Redesigning an antibody Fv against a Bacteroidota protein domain

The target is a nucleotide modification associated domain-containing protein from Bacteroidota, possibly just one domain of it.

Target sequence: MADKNHDYGEAWRSMSQESFVDLILMKLQRIRQILTNEGKTLISEGIDANYFDIINYAVFALILYPDKA

Starting Fv: VH: QVQLVESGGGLIQPGGSLRLSCAASGFTFSSYFMSWVRQAPGKGLEWVSVIYYSGSTHYADSVKGRFTISRDNSKNTLYLQMNSLRAEDTAVYYCARLDRDVQALAYWGQGTLVTVSS VL: QSALTQPPSASGSPGQSVTISCTGTSSDIGGRGYVSWYQQHPGKAPKLMIYEVSRRLSGVPDRFSGSKSGNTASLTVSGLQAEDEADYYCSSGPNPDKFLVFGGGTKLTVL

The predicted pose of the binder on its target:
Amino acid sequence: MADKNHDYGEAWRSMSQESFVDLILMKLQRIRQILTNEGKTLISEGIDANYFDIINYAVFALILYPDKA
Amino acid sequence: QVQLVESGGGLIQPGGSLRLSCAASGFTFSSYFMSWVRQAPGKGLEWVSVIYYSGSTHYADSVKGRFTISRDNSKNTLYLQMNSLRAEDTAVYYCARLDRDVQALAYWGQGTLVTVSS
Amino acid sequence: QSALTQPPSASGSPGQSVTISCTGTSSDIGGRGYVSWYQQHPGKAPKLMIYEVSRRLSGVPDRFSGSKSGNTASLTVSGLQAEDEADYYCSSGPNPDKFLVFGGGTKLTVL
Repeated sequence: MADKNHDYGEAWRSMSQESFVDLILMKLQRIRQILTNEGKTLISEGIDANYFDIINYAVFALILYPDKA
Repeated sequence: QVQLVESGGGLIQPGGSLRLSCAASGFTFSSYFMSWVRQAPGKGLEWVSVIYYSGSTHYADSVKGRFTISRDNSKNTLYLQMNSLRAEDTAVYYCARLDRDVQALAYWGQGTLVTVSS
Repeated sequence: QSALTQPPSASGSPGQSVTISCTGTSSDIGGRGYVSWYQQHPGKAPKLMIYEVSRRLSGVPDRFSGSKSGNTASLTVSGLQAEDEADYYCSSGPNPDKFLVFGGGTKLTVL
């Protein structure tokens, strides 16, 4: 839904909240590595994809695990 | 210096069970997603299962309900418990580490052969 | 079922260039930048060569290059050498639905 050209399939509907957290963490770690790699030219390709994945995983988590307050 | 060494493969009859182990060294084991990938003789690669940082798991449809991936971070060991084995499970099973720096399987073990035959 | 289609074989003479294709859909190859290429010599484990479509892993010769256009990723091996004779697999992932999806593999022969 956050990316109309993407199909994340249906497996996310059975994923635990911890799975989404771990996936988001992996993406954040990749972004930080790209931003801090002084031995390479900073390249913006790949950063957007990681941010889009973070957004979609967070949306999936909120759909499945909304707060009740 | 990263090393992954699989063991536990062998010959088993259909319906049997087998547990594979992968001894990991040279890195902080708990900080990585770990995966099993298999390759039937003369065939291509097939992803089997992954275990996340927190121990959450995900399986290929072909093994779901029969195989269980697990990890023991105190022993730096990845496991694959294979139950209800079938002839189509015959393959070399590779242990592999997903590296966050490349988001791909950068390190592989040598593989262990599982043969399911009457 | 493989979601990624590769030709079963490819060939070239030493010094020439060969391109291996990997065709998927907008939900894997076309929509995301998580395409990898693995090389596998007989009896050996696969070796990661290319990640994130076009990035070479450290130690991989620059005659190996990756690209994509639409739903098709490509691995090009220029300046072919005898040791390049191997099986090559593309992959898509990590993905939330199927964590990794591999192509069927391409046997590259150096003539």

Antibody residues carry H: or L: for the heavy or light chain, numbered sequentially along each; unprefixed residues are the target's. All structures here, and all verdicts on whether binding rises, falls or holds, are computed rather than measured.

The starting design lies along a target helix. H:Phe33, H:Tyr52 and H:Tyr53 cover the stretch around Asp22, Leu23 and Met26, while CDR-H3 reaches Lys27, Gln29, Arg30 and Gln33. The light chain adds salt bridges to Arg30 and Asp53 and sets L:Pro96 against Tyr8, Met15 and Tyr57. Each design is built on, and compared with, the best so far: the baseline.

The short version for L:D97N with L:K98N: likely no change in binding. L:Asp97 rests against target Gly9 and Ala11 and hydrogen-bonds to the Ala11 backbone; asparagine keeps only the packing on Ala11. Neither residue at L:98 holds a steady contact. These charges seem dispensable as a pair, and the baseline stays.

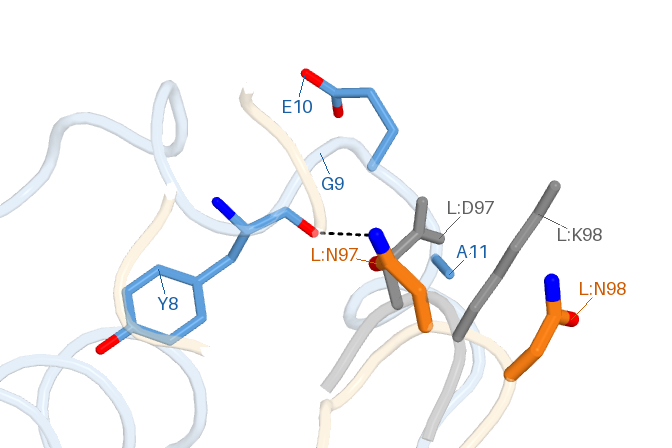
L:D97N and L:K98N near target Gly9 and Ala11, with old side chains gray, new ones orange and target residues blue. Here and below, any dashes link polar atoms that lie close in one sampled model; the description keeps to bonds found in a majority of the models.

Model output for H:H58F with L:L100V: improved binding. H:His58 only grazes target Ala11, whereas phenylalanine lies against Met15 and Ser19. A nonpolar ring suits a methionine neighbor, and L:100 has no lasting contact before or after. That points to H:Phe58, though the replacements are not tested separately. Both enter the baseline.

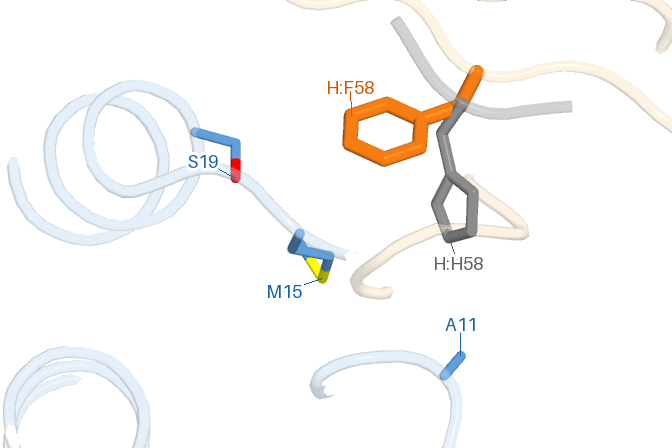
H:H58F with target Ala11, Met15 and Ser19.

H:Y53R, compared with the baseline, produces looser predicted binding. H:Tyr53 packs against target Asp22 and Leu25 and hydrogen-bonds to Gln29 and, through its backbone, to Asp22. Arginine might seem a natural partner for aspartate, but it hardly reaches it. The pose shifts, making a few contacts elsewhere while H:Phe33 leaves Leu23 and H:Phe58 leaves Ser19. The tyrosine stays.

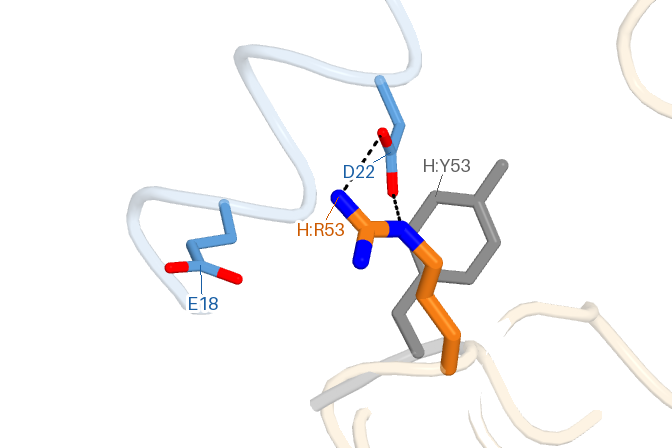
H:Y53R near target Glu18 and Asp22, with the old binder laid onto the new pose.

In comparison to the baseline, the design carrying H:Y53W and H:Q103N shows a large predicted loss of affinity. The replacements remove the H:Tyr53 ring and shorten H:Gln103, which hydrogen-bonds to target Lys27 and Asn50. The model cannot place this design reliably, so there are no new contacts to interpret, and it is dropped.

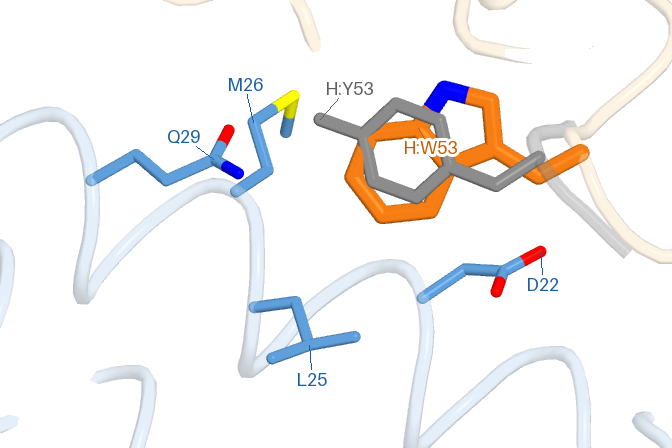
H:Y53W with target Asp22, Leu25, Met26 and Gln29.

The short version for H:R100D: likely better binding. H:Arg100 touches only target Gln29, while aspartate fits against both Met26 and Gln29, although H:Tyr53 gives up its hydrogen bond to Gln29. With target Lys27 and Arg30 on the same helix, trading a positive charge for a negative one plausibly helps, even without a salt bridge. H:Asp100 joins the baseline.

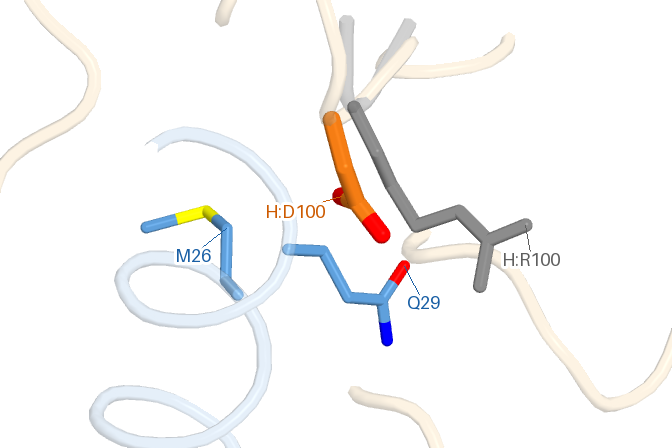
H:R100D with target Met26 and Gln29.

Model output for H:Y53L, H:F58N and L:Y34I: severely impaired binding. Three aromatic rings go at once. H:Leu53 holds target Asp22 but not Leu25 or Met26, H:Asn58 lets go of Met15 and Ser19, and L:Ile34 has no hydroxyl to bond with Asp53. New light-chain hydrogen bonds to His6 and Asp7 apparently cannot compensate. None of the three is kept.

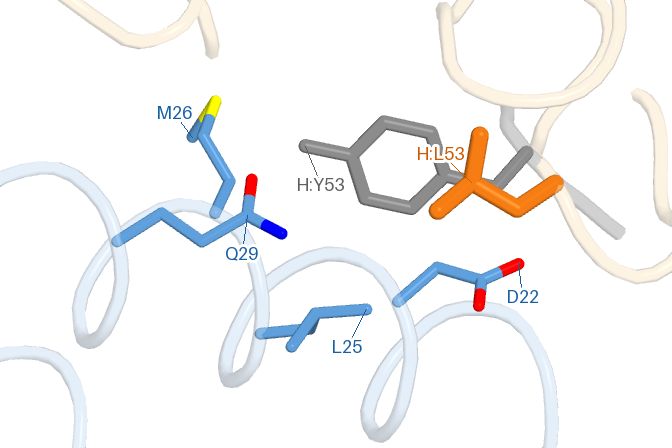
H:Y53L with target Asp22, Leu25, Met26 and Gln29.

Combining H:G55A, H:S56T and H:D100Y produces much looser predicted binding than the baseline. H:Ala55 loses glycine's faint touch on target Asp22, and H:Thr56 moves the serine's hydrogen bond from Ser16 to Ser19. H:Tyr100 gives up both the negative charge and the Met26 contact. Further away, L:Pro94 comes off Met26 and L:Pro96 off Tyr8. The cost cannot be pinned on one replacement, and all are discarded.

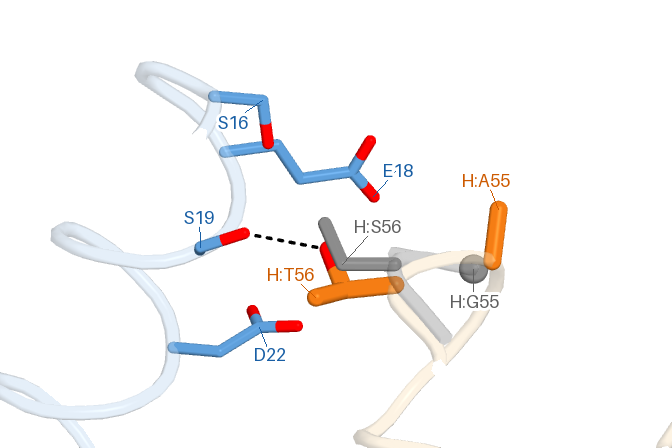
H:S56T and H:G55A with target Ser16, Glu18, Ser19 and Asp22.

Against the baseline, the design with H:D100R, H:V102I and H:Q103N shows a steep drop in predicted affinity. Arginine returns to H:100 and again reaches target Gln29 but not Met26. H:Ile102 just brushes Arg30, and H:Asn103 keeps the hydrogen bond to Asn50 while losing the one to Lys27. Undoing the earlier charge swap is a likely contributor, and the baseline is unchanged.

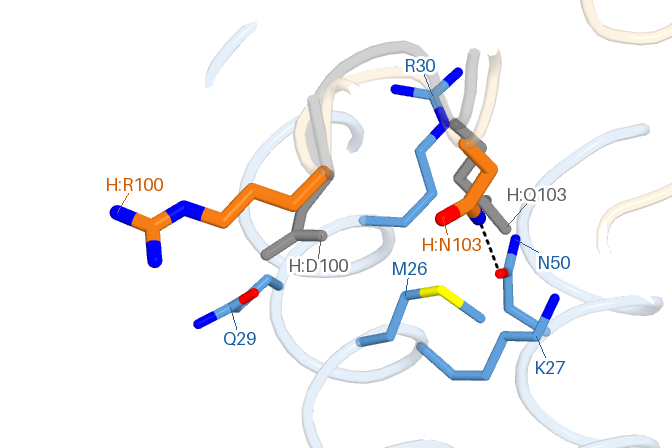
H:Q103N and H:D100R with target Met26, Lys27, Gln29, Arg30 and Asn50.

The short version for H:Y53L alone: likely far worse binding. Tyrosine spans target Asp22, Leu25 and Met26, but leucine makes only a glancing contact with Asp22, and the backbone hydrogen bond disappears. Being hydrophobic is evidently not enough here; the flat ring's reach seems to matter. Leucine is rejected.

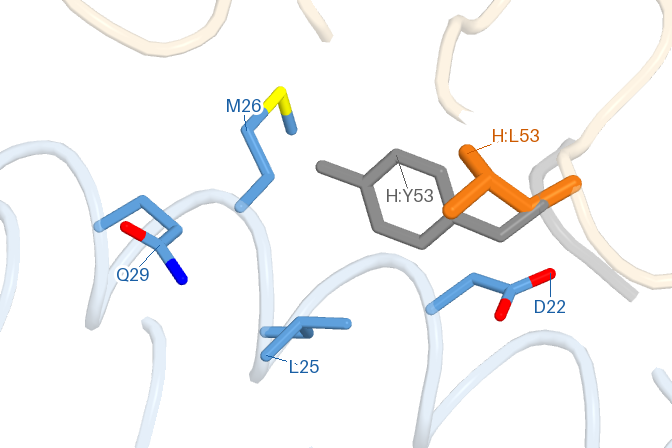
H:Y53L with target Asp22, Leu25, Met26 and Gln29.

Model output for H:D101E: essentially unaltered binding. Both acids pack against target Gln33 and hydrogen-bond to Arg30 through their own backbone. A backbone bond need not depend on side-chain length, which may explain the tolerance. The baseline keeps aspartate.

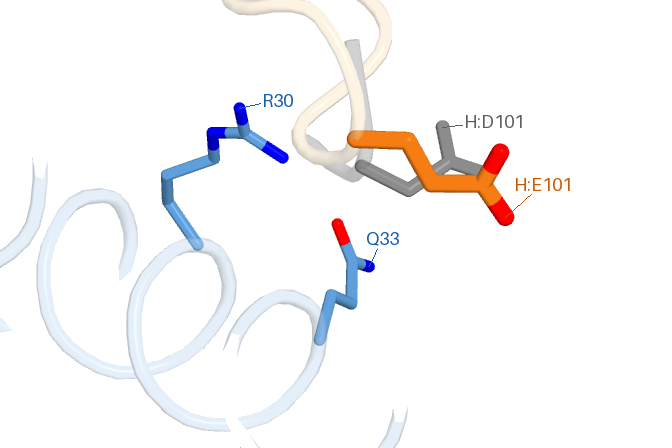
H:D101E with target Arg30 and Gln33.

H:F33L with L:R32S is predicted to produce far looser binding than the baseline. H:Phe33 covers target Asp22, Leu23 and Met26, whereas L:Arg32, which began in a salt bridge with Asp53, by now only skims Tyr8. The central ring is the stronger suspect, but the design has no trustworthy pose to check that against. Both replacements are set aside.

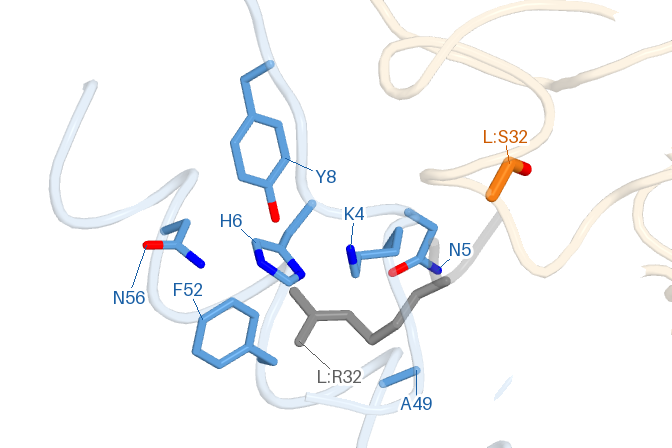
L:R32S with target residues including His6, Tyr8, Ala49 and Phe52.

In comparison to the baseline, the design carrying H:F58M shows a large loss of computed affinity. Methionine still meets target Met15 but misses Ser19, which phenylalanine also covers. A rigid ring may bridge the two better than a flexible chain, though one lost contact hardly explains so big a drop. H:Phe58 remains.

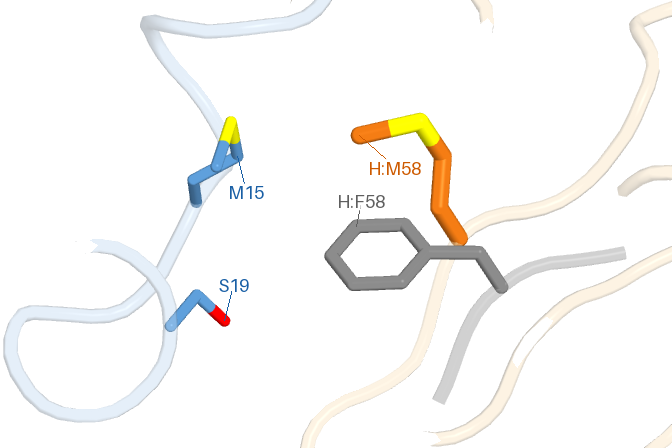
H:F58M with target Met15 and Ser19.

The short version for H:F33Y, H:Y53K and H:D101Q: likely much worse binding. The first adds a hydroxyl to the ring over target Leu23 and Met26, the second swaps the ring by Leu25 for a charged chain, and the third removes a negative charge near Arg30. No dependable pose emerges, so their shares are unknown, and none is carried forward.

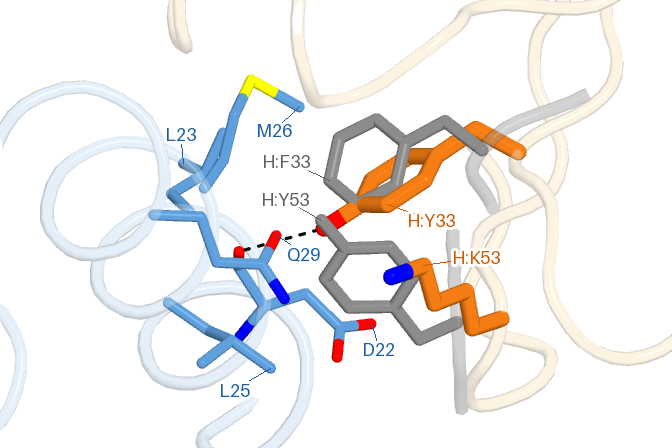
H:F33Y and H:Y53K with target Asp22, Leu23, Leu25, Met26 and Gln29.

Model output for H:Y53W alone: strongly impaired binding. Tryptophan covers target Asp22, Leu25 and Met26 just as tyrosine does, but the backbone hydrogen bond to Asp22 is gone. H:Phe33 also loses Leu23, and H:Asp100 loses Gln29. The bulkier ring probably keeps its neighbors from settling in, so tyrosine is retained.

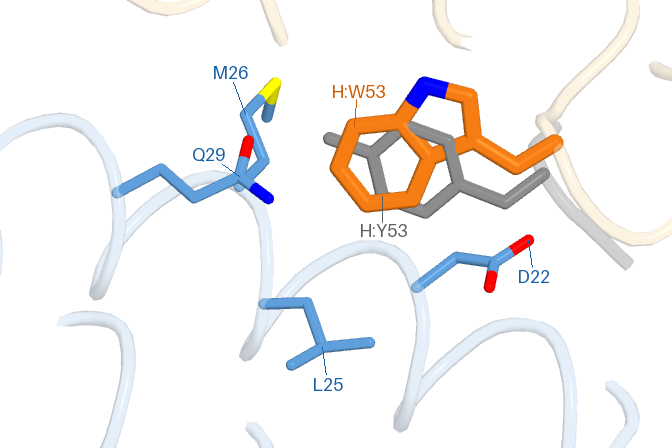
H:Y53W with target Asp22, Leu25, Met26 and Gln29.

H:F29I, H:V102T and H:Q103N together produce tighter predicted binding than the baseline. H:29 has no steady hold on the target as either residue, and H:Thr102 gains only a light touch on Arg30. H:Asn103 stays against Arg30 but lacks glutamine's hydrogen bonds to Lys27 and Asn50, and H:Asp100 slips off Gln29. The contacts do not explain the gain, though they suggest H:Q103N need not have caused the earlier losses it accompanied. All three enter the baseline.

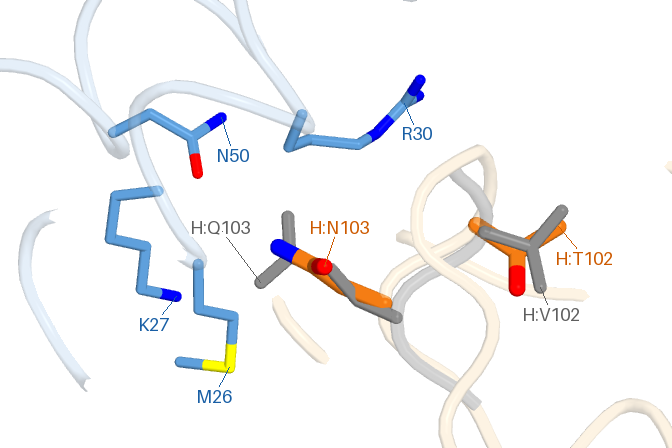
H:Q103N and H:V102T with target Met26, Lys27, Arg30 and Asn50.

Relative to that baseline, the design with H:Y53N and H:D100T shows a sharp fall in predicted affinity. H:Asn53 touches only target Asp22, without the backbone hydrogen bond or the packing on Leu25 and Met26. H:Thr100 sits closer against Gln29 but is uncharged, and H:Ser56 and H:Phe58 stop packing against Ser19. Losing the tyrosine probably matters again, although it is not isolated here. The baseline stands.

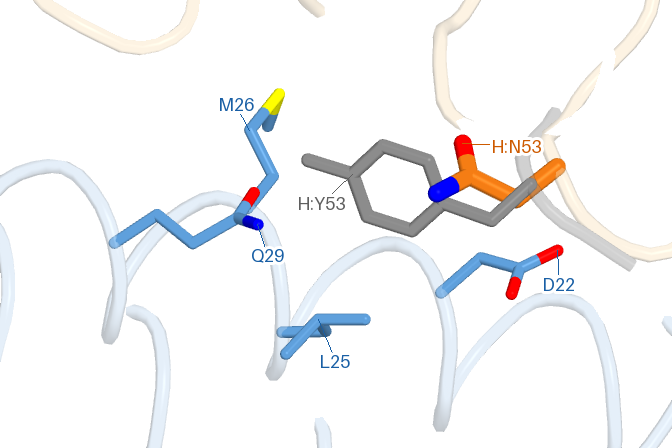
H:Y53N with target Asp22, Leu25, Met26 and Gln29.

The best design overall carries H:F29I, H:H58F, H:R100D, H:V102T, H:Q103N and L:L100V. It is predicted to bind far better than the start, with moderate confidence in the modelled interface.

Final Fv: VH: QVQLVESGGGLIQPGGSLRLSCAASGFTISSYFMSWVRQAPGKGLEWVSVIYYSGSTFYADSVKGRFTISRDNSKNTLYLQMNSLRAEDTAVYYCARLDDDTNALAYWGQGTLVTVSS VL: QSALTQPPSASGSPGQSVTISCTGTSSDIGGRGYVSWYQQHPGKAPKLMIYEVSRRLSGVPDRFSGSKSGNTASLTVSGLQAEDEADYYCSSGPNPDKFVVFGGGTKLTVL

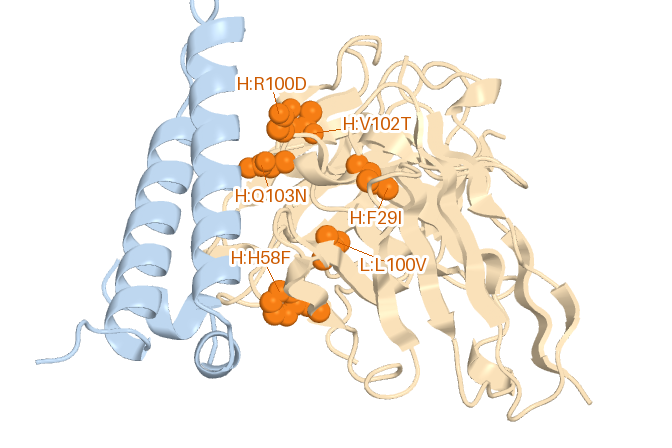
The whole final complex, with the target pale blue, the binder pale orange and side chains that differ from the start as orange spheres.

The predictions favor well-fitted aromatic rings over the target's Met15 to Met26 stretch. H:Tyr53 is the clearest case, covering Asp22, Leu25 and Met26 while its backbone bonds to Asp22. Phenylalanine is favored at H:58, across Met15 and Ser19. H:Phe33 and H:Tyr52 complete the patch, though the first is changed only in combinations and the second never.

Near target Arg30, the predictions prefer aspartate to arginine at H:100 and accept either acid at H:101. The small polar H:Thr102 and H:Asn103 are supported only as a package with H:Ile29. The light chain contributes L:Glu52 paired with Arg30, L:Tyr34 bonded to Lys27 and Asp53, and L:Pro94 and L:Pro96 on nonpolar surface. What the predictions argue against is a smaller, bulkier or positively charged side chain in place of H:Tyr53, a flexible chain in place of H:Phe58, and arginine at H:100.